# A nanobody against a TfoX N-terminal domain-containing protein

The target is a TfoX N-terminal domain-containing protein from Rubellimicrobium mesophilum.

Target sequence: MDLAMRDRDLEQRLRADLTTRDGITETTMFGSLAFLLRGNLLACASHEGLLARLGRGNEGWALALPGVTTPMSGTRSMKGWVRLPPGLAADPALRARVLDAATAFVASLPPK

Starting nanobody, numbered sequentially along its chain: EVQLVESGGGLVQAGGSLRLSCVASGINIRFSFMAWYRQPPGNERDWVATIIDDDIDYADSVKGRFTVSRDNAKNTLYLQMNSLEPEDTATYYCWDMMIDIWGQGTLVTVSS

Structure prediction before any mutation:
Amino acid sequence: MDLAMRDRDLEQRLRADLTTRDGITETTMFGSLAFLLRGNLLACASHEGLLARLGRGNEGWALALPGVTTPMSGTRSMKGWVRLPPGLAADPALRARVLDAATAFVASLPPK
Amino acid sequence: EVQLVESGGGLVQAGGSLRLSCVASGINIRFSFMAWYRQPPGNERDWVATIIDDDIDYADSVKGRFTVSRDNAKNTLYLQMNSLEPEDTATYYCWDMMIDIWGQGTLVTVSS
Repeated sequence: MDLAMRDRDLEQRLRADLTTRDGITETTMFGSLAFLLRGNLLACASHEGLLARLGRGNEGWALALPGVTTPMSGTRSMKGWVRLPPGLAADPALRARVLDAATAFVASLPPK
Repeated sequence: EVQLVESGGGLVQAGGSLRLSCVASGINIRFSFMAWYRQPPGNERDWVATIIDDDIDYADSVKGRFTVSRDNAKNTLYLQMNSLEPEDTATYYCWDMMIDIWGQGTLVTVSS
């Protein structure tokens, strides 16, 4: 049951944004499509929007934008990650800025 | 179908150690956003730890005593609990944060 919560339009947008970048691969998660940069988790697409890995201490500019949130684990925030709901994730300029920041951070990690 | 099955709970004396396992099926734990929670008898569920890729956070009350790890080949998440105290008595749950799936829980009882 890998398709129940997928957002295929967002997946296509992320694929178009990311496929030209060196070292990008995809893997399917339940309810989402995950993108990896040299084996490190970069971003996920689901019906809840774009989840992007900016890194701890790098997410402040994004969280200052209306509608951008830190994803939650129960009552705890997922530090270093941001979520753009589908409406914001549809904005190509904002999506590109978020993906560029995520790529810069994840590229600094050791490859897997 | 996605399932999470915890095991390894039991009765242990204060100062002792236990290792809990959370075996996943239907998802790839390598890319999952996972957490450990615990529910002390008669109390609300408390956050213990979160693991996202290689990024791990711990609640202050367990930091230095508990360690989260993952065995991707066995699709299993672990919680190594050392220097156990009676206050650690609880039912322990693993949780996939992205798809909101919980295990059935495993009871840990720490006697003085």

Every structure and change in binding described here is a computed prediction, not a measurement.

## Step 1: F33->L and I99->M

With F33->L and I99->M, binding is predicted to weaken. In the starting design, F33 of CDR1 rests against a largely hydrophobic patch of the target: M29, L41, C44, L51, M78 and W81. The nanobody's I99, in CDR3, lies against target F30. The double mutant cannot be placed reliably, and this step alone cannot apportion the loss.

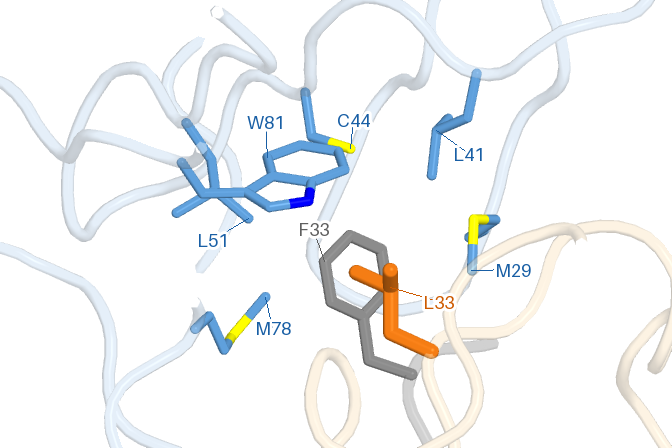
F33->L beside target M29, L41, C44, L51, M78 and W81, with the old side chain gray, the new one orange and target residues blue. Dashes in these pictures mark polar contacts in a single prediction; the text goes by what most predictions agree on, which may be fewer bonds.

## Step 2: F33->L

If F33->L is tested alone, it is expected to fall behind the current lead, still the starting design. Again no dependable binding mode emerges. Leucine is hydrophobic but lacks the broad face of a ring, so this patch probably needs a larger or flatter side chain.

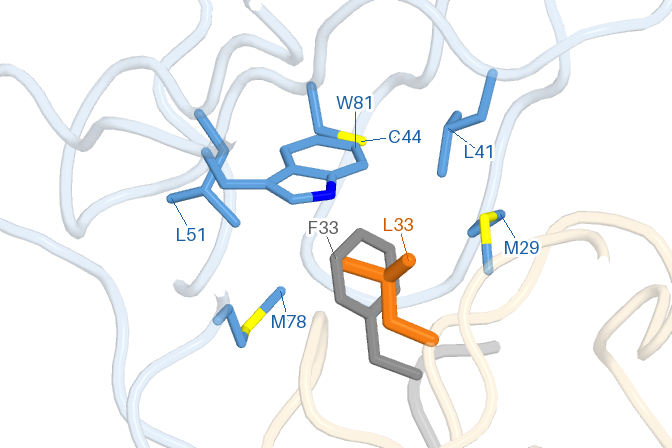
F33->L with target M29, L41, C44, L51, M78 and W81.

## Step 3: T50->V

The mutant T50->V shows diminished predicted binding. T50, in CDR2, only grazes target S73, and the mutant's position on the target is uncertain. Valine keeps threonine's shape while replacing its hydroxyl with a methyl. The hydroxyl may matter, but so faint a contact does not explain the loss.

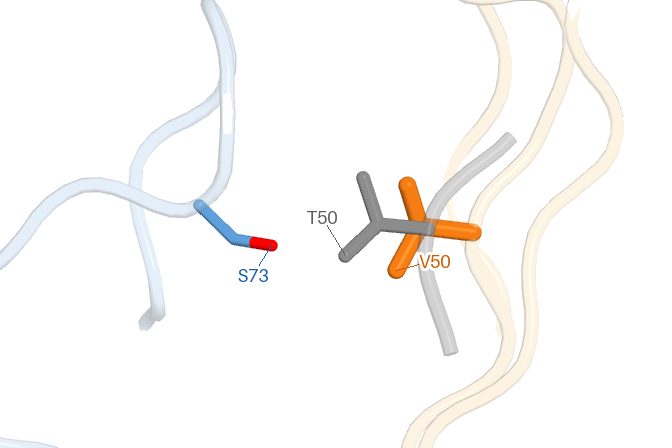
T50->V near target S73.

## Step 4: I99->A

The I99->A variant is predicted to bind more tightly than the current lead, and replaces it. Alanine lies against target F30, as isoleucine did. A methyl group apparently suffices here, and shedding the branched bulk may let CDR3 settle more comfortably beside the ring.

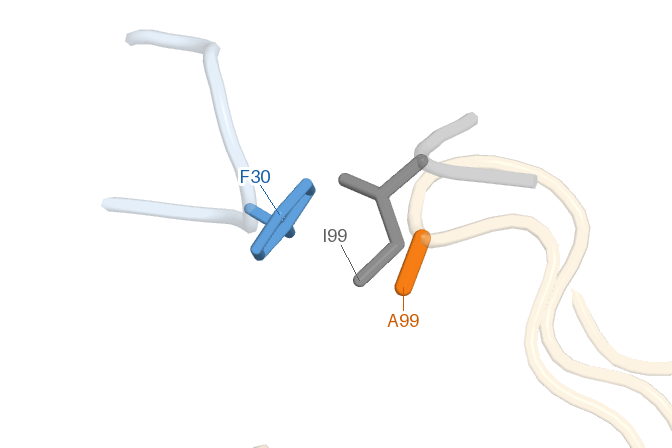
I99->A against target F30.

## Step 5: F31->N and M98->D

Once F31->N and M98->D are made, the modelled interaction is severely undermined. In the lead, F31 of CDR1 covers target T27, M29 and L36, while M98 of CDR3 brushes target M29, F30 and S32. The variant has no trustworthy docked arrangement. An amide and a carboxylate are costly to remove from water beside mostly nonpolar partners, so either mutation could be responsible.

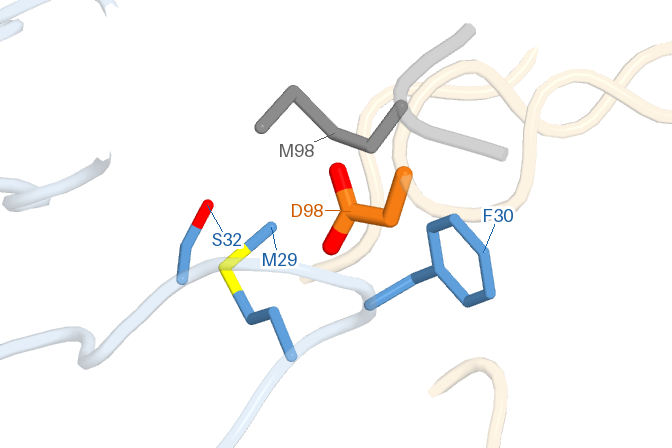
M98->D near target M29, F30 and S32, with the variant laid onto the earlier design's pose.

## Step 6: D55->L

With D55->L, predicted binding weakens sharply. D55, in CDR2, forms a salt bridge with target R56, and the mutant finds no convincing fit. Leucine is similar in size to aspartate but cannot pair with arginine, which suggests that this basic part of the target needs a charged partner.

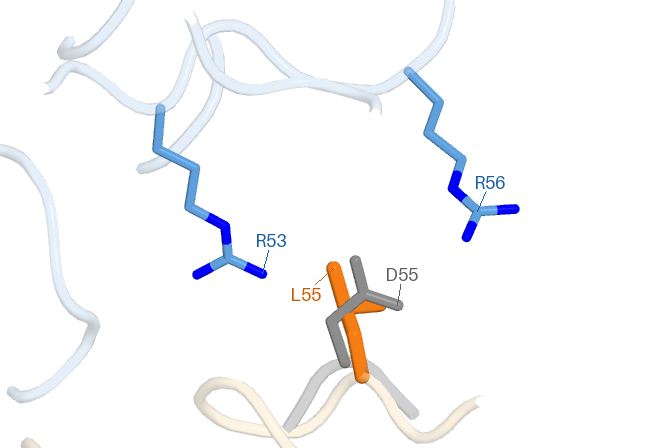
D55->L beside target R53 and R56.

## Step 7: R30->W and D53->V

If R30->W and D53->V are tested together, the prediction puts them far behind the current lead. R30, in CDR1, hydrogen-bonds to the backbone of target G39 but sits near the like charge of target K112. D53, in CDR2, packs against target L41, hydrogen-bonds to its backbone and forms salt bridges with target R53 and K112.

The resulting complex is too uncertain to interpret. Valine cannot supply the aspartate's polar contacts, a plausible cause, although the bulky tryptophan may contribute.

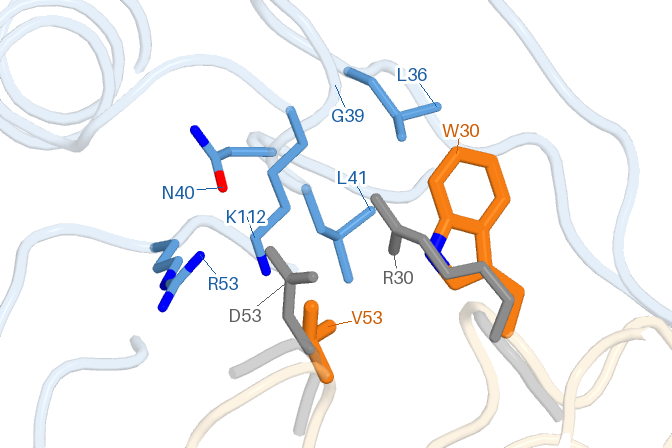
D53->V and R30->W among target L36, G39, N40, L41, R53 and K112.

## Step 8: F33->W and M97->R

The mutant carrying F33->W and M97->R shows greatly enhanced predicted binding and becomes the current lead. The larger ring at position 33 keeps contact with target L51 but leaves the rest of the old patch for target P71, M72 and S73. In CDR3, M97 rested on target S73 and M78, whereas R97 forms a salt bridge with target E48 and a hydrogen bond to the backbone of target M72.

Elsewhere, the nanobody's T50 meets target M78, and its D55 takes over from D53 in pairing with target R53. The link from its R30 to target G39 and the bridge from its D57 to target R56 disappear. The new ring and charge may together secure the target loop around M72, but neither mutation is tested alone.

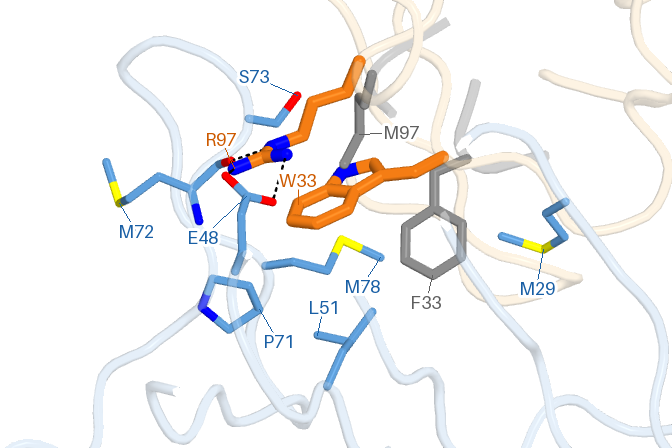
F33->W and M97->R with target M29, E48, L51, P71, M72, S73 and M78.

## Step 9: D53->T

The D53->T variant is predicted to bind far less tightly than the current lead. Threonine still touches target L41 but loses the hydrogen bond to its backbone and the salt bridge with target K112. The nanobody's W33 also slips off target M72. Packing and a neutral hydroxyl seem a poor substitute for a carboxylate here.

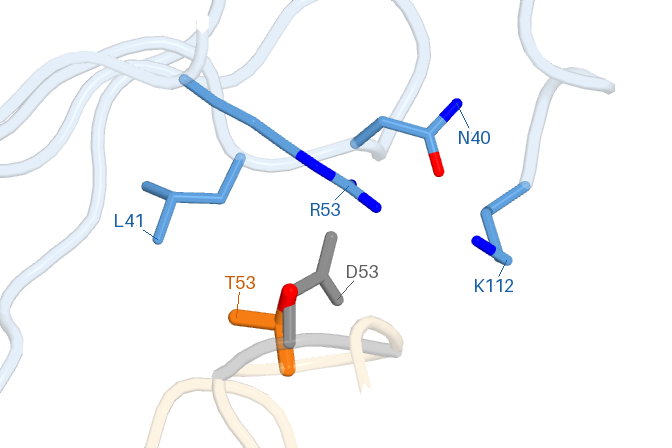
D53->T with target N40, L41, R53 and K112.

## Step 10: D55->E and A99->L

Once D55->E and A99->L are made, the computed interaction is badly undermined. The lead's D55 packs against target R53 and M78, pairs with target R53 and R56, and hydrogen-bonds to target W81. Glutamate retains only the bridge to R53. L99 still touches target F30, while the nanobody's W33 shifts from target M72 and S73 toward W81.

The longer acid may overshoot a closely fitted site. Leucine also restores bulk where trimming helped in step 4, so both mutations are suspect.

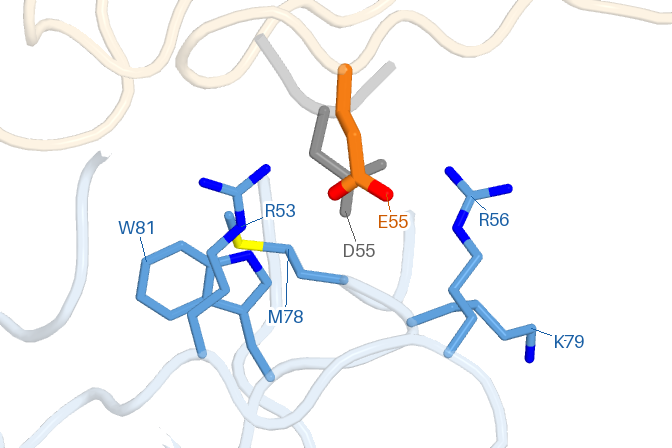
D55->E with target R53, R56, M78, K79 and W81.

## Step 11: I52->V and D100->L

With I52->V and D100->L, predicted binding holds about steady, and the lead is unchanged. In CDR2, valine keeps isoleucine's contacts with target M78 and W81. In CDR3, D100 only skims target L3, and leucine finds no lasting partner. The nanobody's W33 trades target P71 and M72 for M29 and C44. Both mutated positions appear tolerant, though opposing effects could cancel.

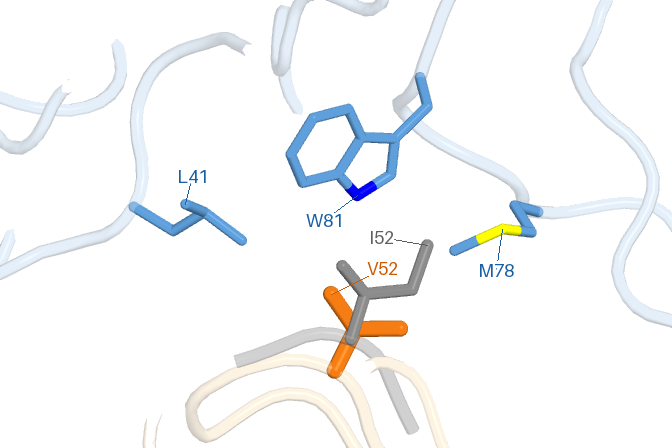
I52->V beside target L41, M78 and W81.

## Step 12: W95->T

If W95->T is tested, it is expected to finish far behind the current lead. W95, in CDR3, rests on target S73, which threonine does not reliably reach. The nanobody's D55 also loses its hold on target R53 and M78. The large ring therefore seems to support the wider arrangement of the interface as well as its own contact.

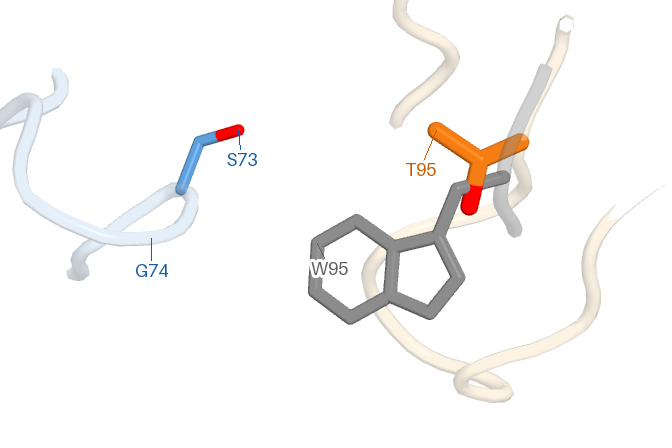
W95->T near target S73 and G74.

## Step 13: D53->A and D55->A

The mutant combining D53->A and D55->A shows diminished predicted binding. A53 still touches target L41, but without the backbone hydrogen bond or the bridge to target K112. A55 gives up the aspartate's salt bridges and hydrogen bond, and only brushes target R53 and W81.

New hydrogen bonds, from the nanobody's W33 to target S73 and from its Y37 to the backbone of target T75, may offer some compensation. Still, the contacts do not clearly explain why this loss is milder than that of D53->T alone.

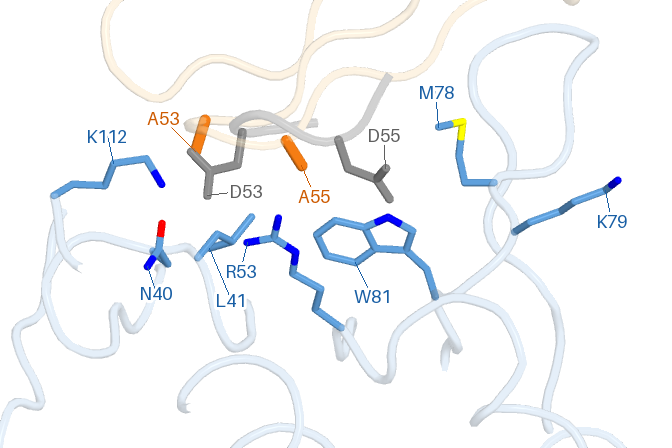
D53->A and D55->A with target N40, L41, R53, M78, K79, W81 and K112.

## Step 14: R30->H

The R30->H variant is predicted to bind more tightly than the current lead, and takes its place. Since step 8, the nanobody's R30 has lacked its hydrogen bond to target G39 while remaining close to target K112. Histidine, shorter and mostly neutral, makes no persistent contact, so the gain probably comes from relieving charge repulsion. Meanwhile, target F30 gains contact with the nanobody's M98 and loses it with V2.

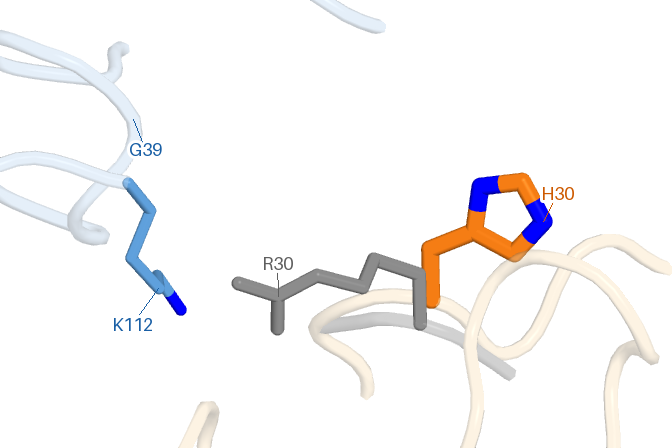
R30->H near target G39 and K112.

## Step 15: D54->W and I56->D

Once D54->W and I56->D are made in CDR2, the predicted interaction is strongly undermined. W54 lies against target K112, replacing the aspartate's salt bridge with packing. D56 keeps the hydrogen bond to target R56, which uses the nanobody's backbone. The nanobody's W33 moves off target P71, M72 and S73 onto M78 and W81. The lost charge pair is a plausible cause, but the mutations are not separated.

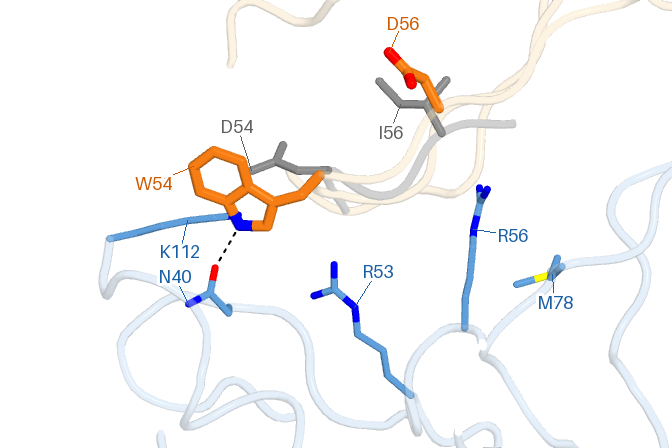
D54->W and I56->D with target N40, R53, R56, M78 and K112.

## Step 16: I52->L

With I52->L, predicted binding is about the same, and the mutation is not kept. Leucine preserves the contacts with target M78 and W81 and also reaches L41. However, the nanobody's T50 and D57 leave target M78, and its I56 loses the backbone bond to target R56. These changes may offset each other.

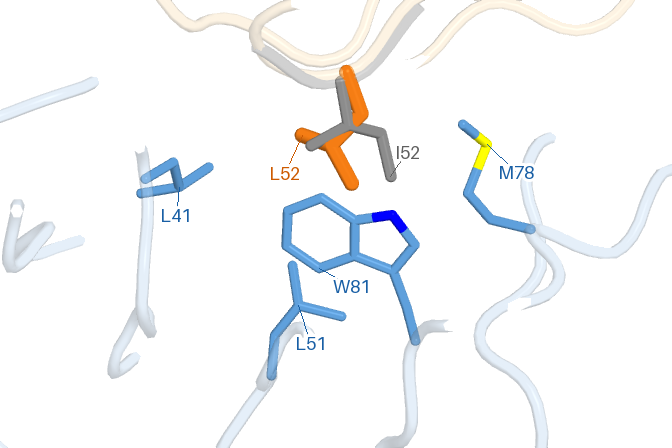
I52->L with target L41, L51, M78 and W81.

## The resulting design

The best design is the lead from step 14, carrying R30->H, F33->W, M97->R and I99->A. It is predicted to bind far better than the starting nanobody, with a confidently modelled interface.

Final sequence: EVQLVESGGGLVQAGGSLRLSCVASGINIHFSWMAWYRQPPGNERDWVATIIDDDIDYADSVKGRFTVSRDNAKNTLYLQMNSLEPEDTATYYCWDRMADIWGQGTLVTVSS

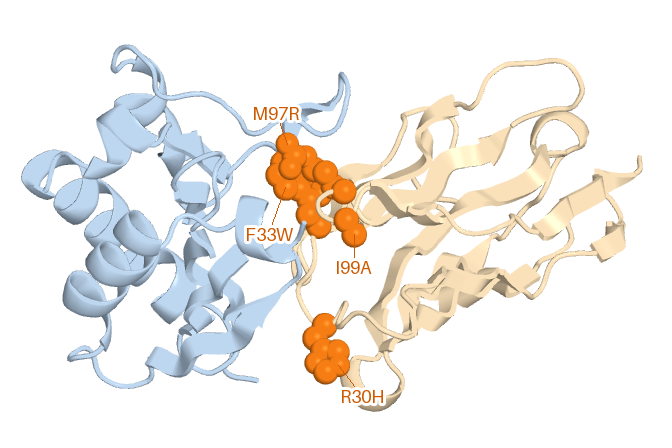
The final complex, with the target pale blue, the nanobody pale orange and side chains that differ from the start as orange spheres.

## What this target wants from a binder

The predictions favor an acidic CDR2 facing the target's basic residues. The nanobody's D53 and D54 pair with target K112, and its D55 with target R53 and R56. Every variant replacing one of these aspartates fares worse, although only positions 53 and 55 are tested singly. Nearby, at nanobody position 30, histidine is preferred to a positive arginine.

They also favor large rings and a well-placed charge along the target loop from P71 to S73. The nanobody's W33 and W95 lie against it, while its R97 binds the loop's backbone and target E48. W33 and R97 are supported as a pair.

Among the nanobody's other positions, 52 accepts similar aliphatic side chains against target M78 and W81, while 99 does best with alanine beside target F30. The predictions argue against shrinking the rings at 33 or 95, exchanging T50 for valine, or making 31 and 98 polar together.